# Tuning a nanobody against a bacterial DUF427 protein

The starting design was a 120-residue nanobody with no settled way of sitting on its target, a bacterial DUF427 domain-containing protein: the model could not place it with confidence. Nothing was measured in a lab, so every structure here is a prediction and every outcome a computed judgement of the interface.

Target sequence: MKAIWNNKVIAQSNNTVLVQGNEYFPPDSILKEYFSMTELHTTCPLKGVASYYNINVDGDENLEGAWFYPNPKPGYENISNYVAFWNGIKIEHD

Starting nanobody: QVQLQESGGGLVQAGGSLRLSCAASGSIFSLYLMGWYRQAPGKQRELVAHSPSGEEPGYADSVKGRFTISRDNAKNTVYLQMNSLKPEDTAVYYCNARPYEPTSSGGSYWGQGTQVTVSS

Folding the sequences together gives this model.
């Protein structure tokens, strides 16, 4: 499984978890140089409080293009700190 | 589909105030997290404030205590009251609407922006 922005692989893993249609990448599978913290938080009633990264590849920024749950609600512990992508970031299967 | 239109930008002296408005049309406004972002010349666009429906708003540290976001669900409008303006607040301000739960096929909606210029 690969996540791609601006023709660069920004995350890659064979150990992604599919939850509600989103592929969640292990935290050690992201290329951290492309990621920066944001101040955005959103609350999911089922999963808890999401935090967000901005993605920047060679100056091409995707604002809040990735999310993760640092302290997920019960039933979602398996995706703690796992990273999912949206907002035009491409997910390639194998 | 959501269409967003900002207004209320302009030139103001340091220490002054402005109120920005963002009118949303099309889709159901209450289903979106509404926010204000800004982009200064030569900088990346950054979050200023966000207003979840039915929850407390959030602010960037650089604007806490000076800016207030509010929403009027009956008018499909979000506002940004900007007080004690500083030259570093000079930027194009953008309204944003995003779903509370993103999906891999989804994205957010942006307005065209309104210029705010704070002179010293």

Each round made one swap in the parent, meaning the best design so far. Residues are numbered sequentially along each chain, without an antibody numbering scheme. Swaps always refer to the nanobody, whose three binding loops are CDR1, CDR2 and CDR3.

## Round 1: P102→S

Serine replaced P102 in CDR3, a proline with no assignable contacts while the parent's placement was uncertain. Predicted affinity fell, and the swap was dropped. The variant could not be placed reliably either, so contacts offered no explanation.

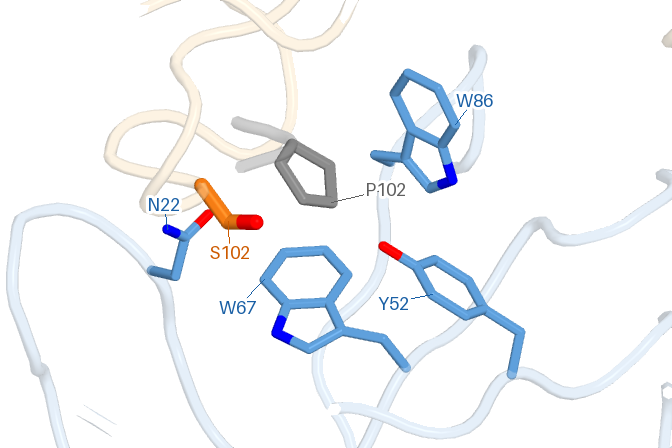
P102→S near target N22, Y52, W67 and W86, with the old side chain in gray, the new one in orange and target residues in blue. These views use one predicted model apiece and draw its polar contacts as dashes; the text goes by what most predictions agree on, which may be fewer bonds.

## Round 2: Y100→V

Y100, another CDR3 residue with no known partners, became valine. The modelled interaction got stronger, and this design became the parent. The nanobody now had a credible position, although V100 only grazed target T42. Removing a bulky ring may have mattered more than anything the valine touched.

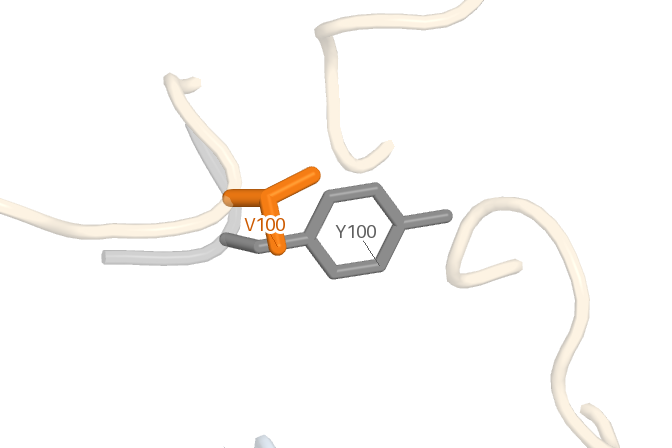
Y100→V, with no target residue close enough to be drawn.

## Round 3: R98→N

R98 in CDR3 lay against target E64 and W86 and formed a salt bridge, a pairing of opposite charges, with E64. Changing it to asparagine made predicted affinity fall sharply, so arginine stayed. The complex became uncertain again, plausibly because a short, neutral side chain could not replace that pairing.

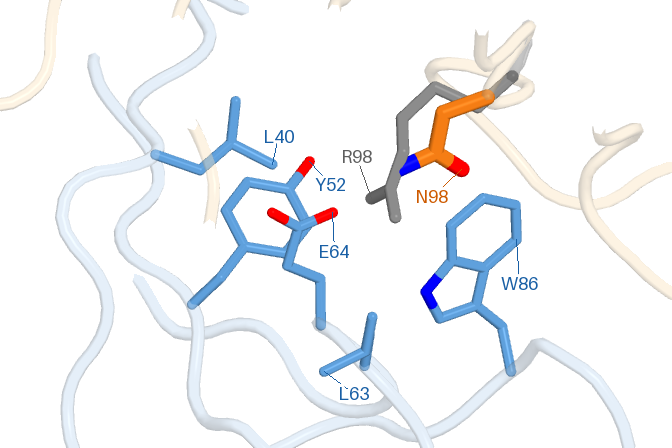
R98→N laid onto the parent's pose, with target L40, Y52, L63, E64 and W86.

## Round 4: G107→I

Isoleucine took the place of G107, a CDR3 glycine that only brushed target W86 and N87. Predicted affinity rose, and I107 was carried forward. The new side chain rested on target N87, while the nanobody's R98 gained contact with target L40. Isoleucine probably filled space that glycine had left empty.

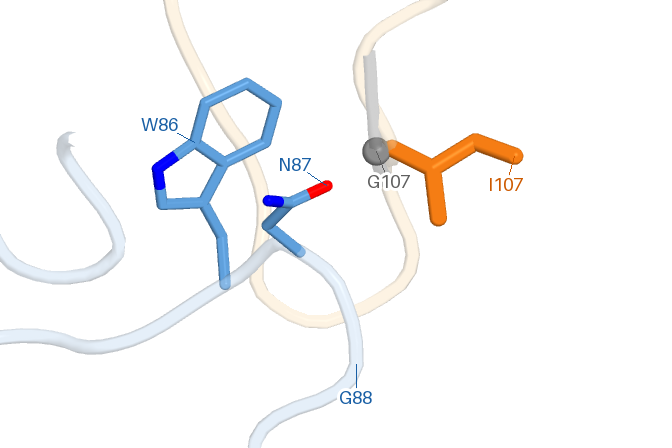
G107→I beside target W86, N87 and G88.

## Round 5: R98→S

R98, now touching target L40 as well as W86 and its salt-bridge partner E64, was swapped for serine. The modelled interaction became much weaker, and the parent was kept. No dependable binding position emerged. Serine likely lacked both the reach and the charge to engage this patch.

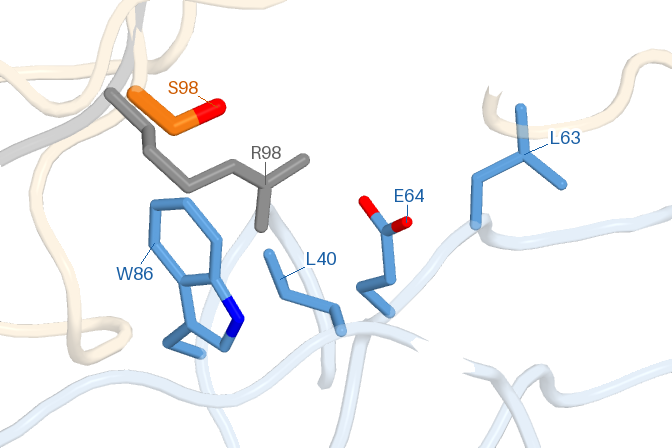
R98→S laid onto the parent's pose, with target L40, L63, E64 and W86.

## Round 6: P102→S

Serine was tried at P102 again, this time in a parent where the proline nestled against target Y52, W67 and W86. The swap was expected to reduce affinity greatly and was discarded. S102 kept only the W67 contact, and a new salt bridge from nanobody E101 to target K47 did not compensate. Proline's rigid, nonpolar ring probably suited these aromatic residues and helped shape the loop.

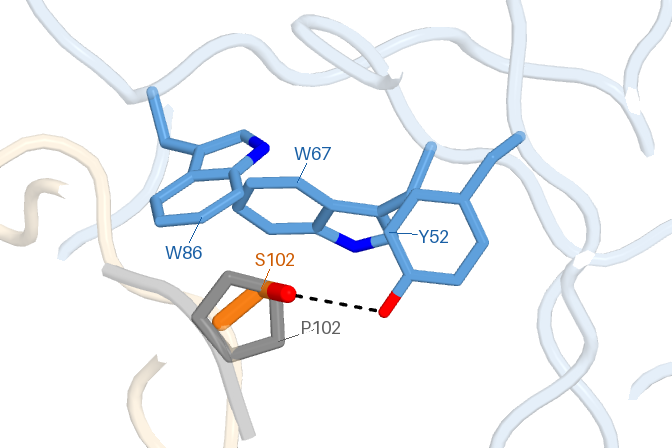
P102→S with target Y52, W67 and W86.

## Round 7: S108→Y

S108 in CDR3 touched target W86 and made a backbone hydrogen bond to target N87. With tyrosine there, predicted affinity fell, so serine remained.

Y108 kept that bond, pressed against target E64, W86 and N87, and added hydrogen bonds to W86 and the backbone of target L63 and E64. Meanwhile, nanobody I107 lost its contact with N87. The large ring may have won its contacts at the expense of the loop's overall fit.

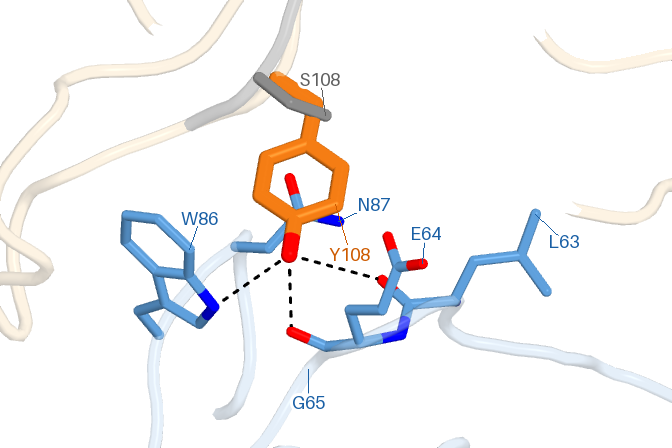
S108→Y among target L63, E64, G65, W86 and N87.

## Round 8: H50→D

In CDR2, H50 leaned on target L40 and was changed to aspartate. The modelled interaction weakened, and the swap was not kept. D50 hardly reached L40, although nanobody E101 gained a salt bridge to target K47. A short, charged side chain was presumably a poor neighbour for the greasy leucine.

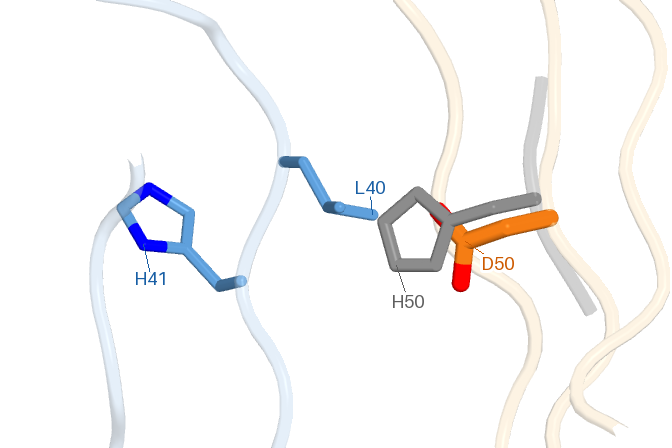
H50→D next to target L40 and H41.

## Round 9: I107→L

I107, resting on target N87, became its isomer leucine. Predicted affinity was essentially unchanged, and the parent kept isoleucine. Leucine also contacted N87, while nanobody E101 lost touch with target C44. The exact branching at position 107 seemed to matter little.

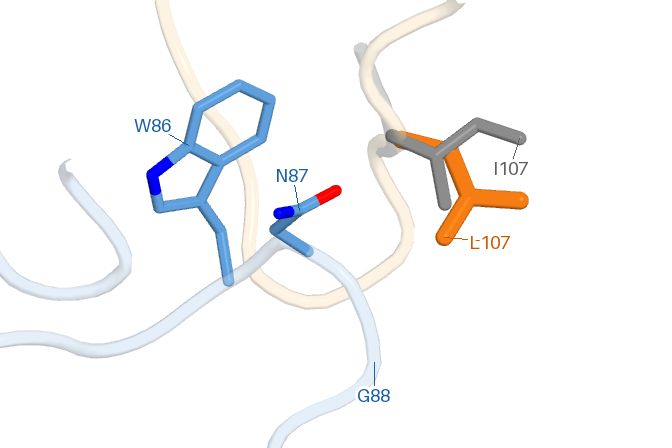
I107→L beside target W86, N87 and G88.

## Round 10: R98→K

Lysine replaced R98, which contacted target L40, E64 and W86 and paired its charge with E64. The modelled interaction held about steady, leaving the parent in place. K98 no longer packed against E64, but it preserved the salt bridge and the other contacts. This suggested that a positive charge on a long, flexible chain was the important feature.

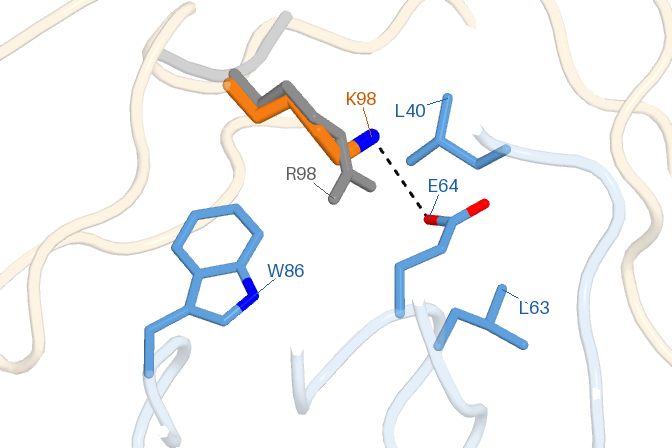
R98→K with target L40, L63, E64 and W86.

## Round 11: G106→Y

G106 in CDR3, whose backbone hydrogen-bonded to the backbone of target N87, was swapped for tyrosine. The change was expected to reduce affinity and was set aside. Y106 retained the bond and added contact with target W86, so the contacts did not explain the decline. The loop may have needed glycine's unusual backbone freedom.

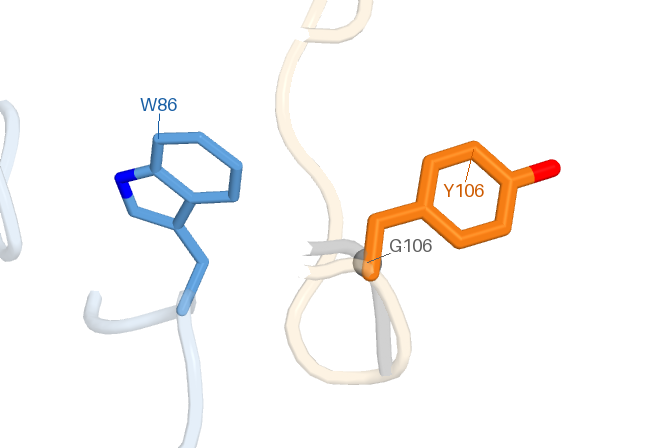
G106→Y near target W86.

## Round 12: R98→W

Tryptophan went in for R98, the arginine lying across target L40, E64 and W86 and bridged to E64. Predicted affinity dropped steeply, and the parent stood. The model could no longer settle on a placement. Bulk and a broad packing surface apparently could not substitute for positive charge.

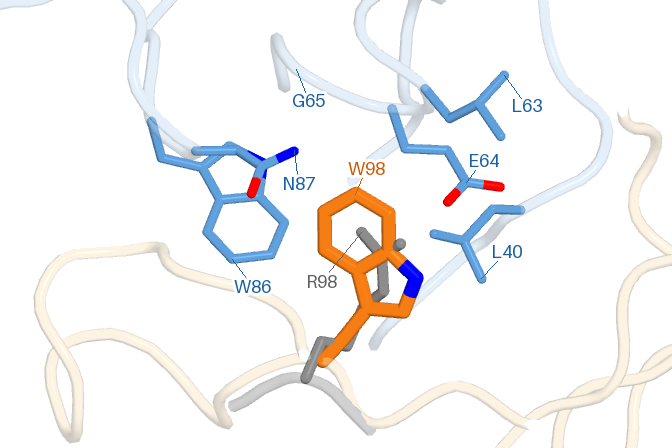
R98→W laid onto the parent's pose, with target L40, L63, E64, G65, W86 and N87.

## Round 13: S104→Y

S104 in CDR3 made a backbone hydrogen bond to target N22. Replacing it with tyrosine strengthened the modelled interaction, and Y104 joined the parent. The N22 bond survived, while the tyrosine lay against target I91 and hydrogen-bonded to its backbone. A ring tipped with a hydroxyl likely suited this spot by supplying both nonpolar contact and a polar bond beyond serine's reach.

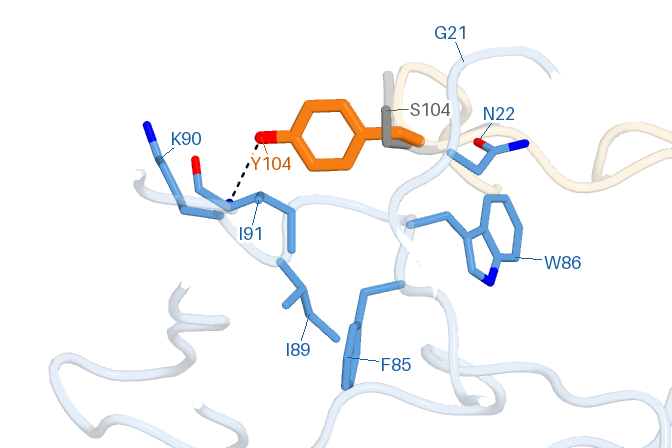
S104→Y among target G21, N22, F85, W86, I89, K90 and I91.

## Round 14: S108→N

Asparagine replaced S108, which in this parent made just a backbone hydrogen bond to target N87. The swap was expected to enhance affinity and was adopted. N108 fitted against target W86 and N87 and hydrogen-bonded to N87 through its side chain.

Elsewhere, nanobody D61 gained a backbone hydrogen bond to target E39. Nanobody Q44 lost its hydrogen bond to target E61, and R98 and P99 lost contact with target Y52 and W86, respectively. A compact amide may have fitted where tyrosine was too large, though these wider shifts blurred the cause.

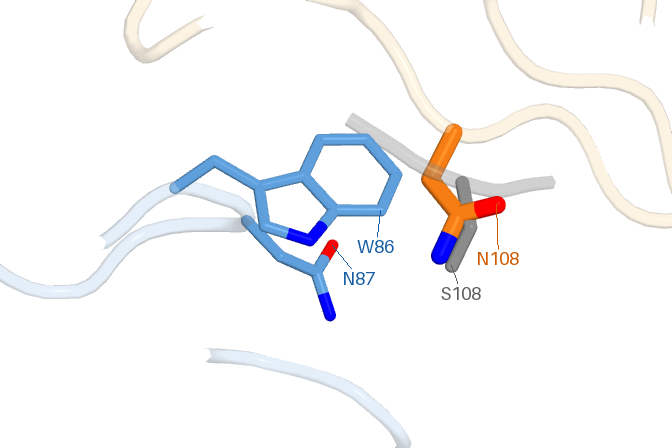
S108→N beside target W86 and N87.

## Round 15: H50→M

By now H50 both touched target L40 and hydrogen-bonded to the backbone of target H41. When it became methionine, predicted affinity fell, so histidine was retained. M50 kept the L40 contact but lost the bond. Taken with the aspartate result, this suggested that histidine's combination of packing and hydrogen bonding was useful here.

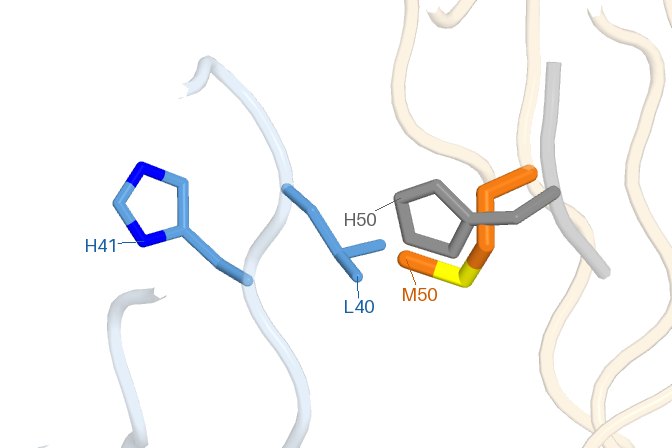
H50→M next to target L40 and H41.

## Round 16: Y104→S

Y104, which bonded to target N22 and both packed against and bonded to target I91, was returned to serine. The modelled interaction got much weaker, and tyrosine stayed. Of those contacts, only the backbone bond to N22 remained. Nanobody G106 and N108 gained backbone hydrogen bonds to target N87, but these apparently could not make up for losing I91.

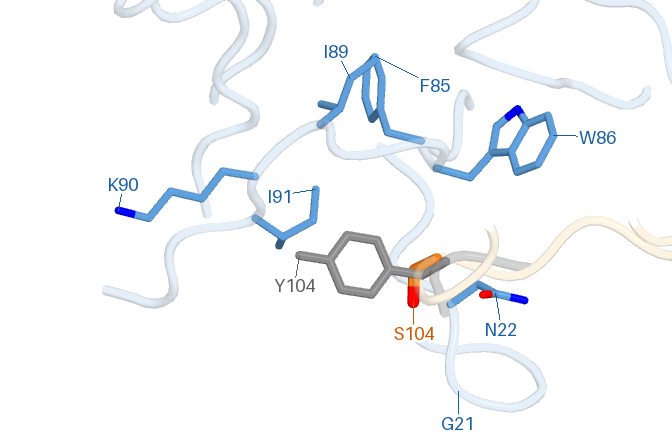
Y104→S among target G21, N22, F85, W86, I89, K90 and I91.

## Round 17: R98→Y

R98, still bridged to target E64 and resting on target W86, was changed to tyrosine. A large fall in predicted affinity followed, and the swap was rejected. As with every other uncharged replacement tried here, the nanobody's position became uncertain, again pointing to the salt bridge as a likely anchor.

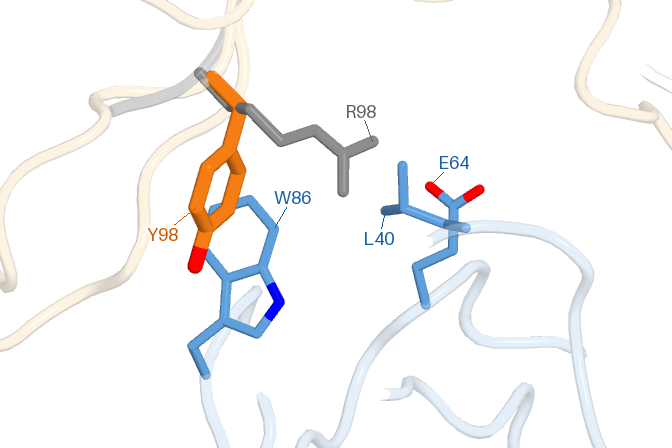
R98→Y laid onto the parent's pose, with target L40, E64 and W86.

## Round 18: G106→L

Leucine replaced G106, which in this parent only skimmed target W86. This was expected to reduce affinity substantially, so glycine remained.

L106 made a backbone-to-backbone hydrogen bond with target N87. Nanobody R98 gained contact with target L40, as did P99 and P102 with target W86. However, the hydrogen bonds from H50 to target H41 and from N108 to target N87 disappeared. As with tyrosine, adding a side chain here may have disturbed the loop's preferred shape.

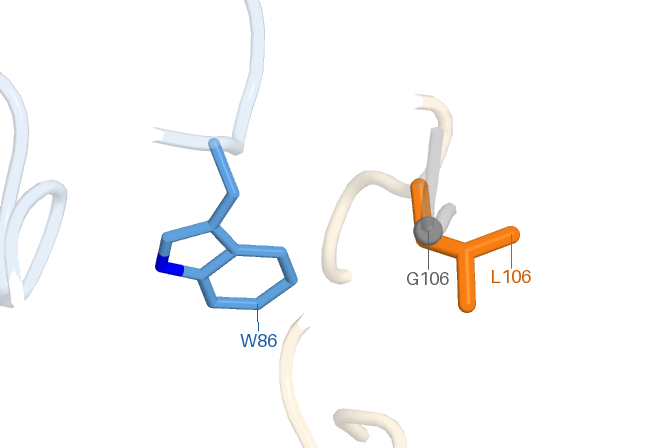
G106→L near target W86.

## Round 19: L33→M

L33 in CDR1, in only glancing contact with target L40 and T42, became methionine. The modelled interaction grew weaker, and the swap was left out. M33 sat more fully against both target residues, so the contacts did not account for the result.

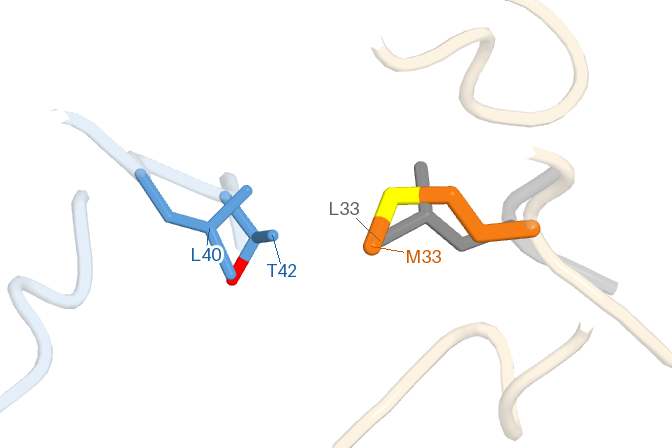
L33→M with target L40 and T42.

## The best design

The design from round 14 finished on top, carrying Y100→V, S104→Y, G107→I and S108→N, all in CDR3. Its predicted affinity was far above that of the start, and its interface was modelled with confidence.

Final nanobody: QVQLQESGGGLVQAGGSLRLSCAASGSIFSLYLMGWYRQAPGKQRELVAHSPSGEEPGYADSVKGRFTISRDNAKNTVYLQMNSLKPEDTAVYYCNARPVEPTYSGINYWGQGTQVTVSS

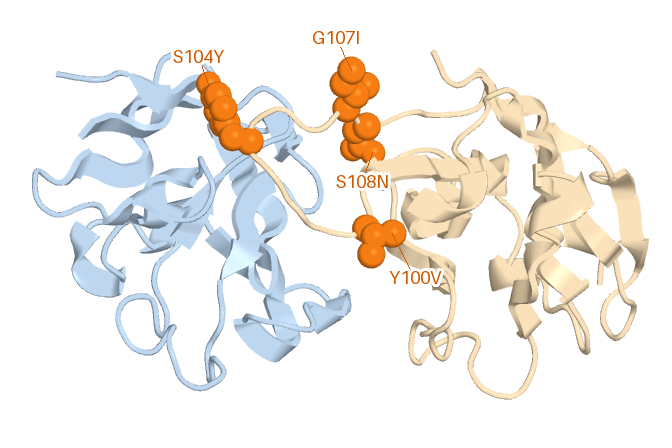
The whole final complex, with the target in pale blue, the nanobody in pale orange and the side chains that differ from the start as orange spheres.

## What this target wants from a binder

The predictions favor an interface led by CDR3, with a long, positively charged side chain at position 98 to pair with target E64 and lie against target W86. Arginine and lysine served about equally. They also favor proline at 102 against target Y52 and W67, and tyrosine at 104 reaching target I91. Around target N87, the preference is for isoleucine or leucine at 107 and a compact, polar asparagine at 108. Valine is preferred to tyrosine at 100, despite making little contact.

Outside CDR3, the predictions favor histidine at 50, beside target L40 and H41. The framework also took part in the modelled interface, with Y37 on target E64, L47 on target L40, and R45 and W110 on target L63, although no swap tested those positions.

The changes to avoid, on these predictions, are uncharged residues at 98, serine at 102 or 104, bulky replacements for G106, tyrosine at 108, aspartate or methionine at 50, and methionine at 33. Extra contact alone was an unreliable guide: several swaps touched more of the target and still lowered predicted affinity.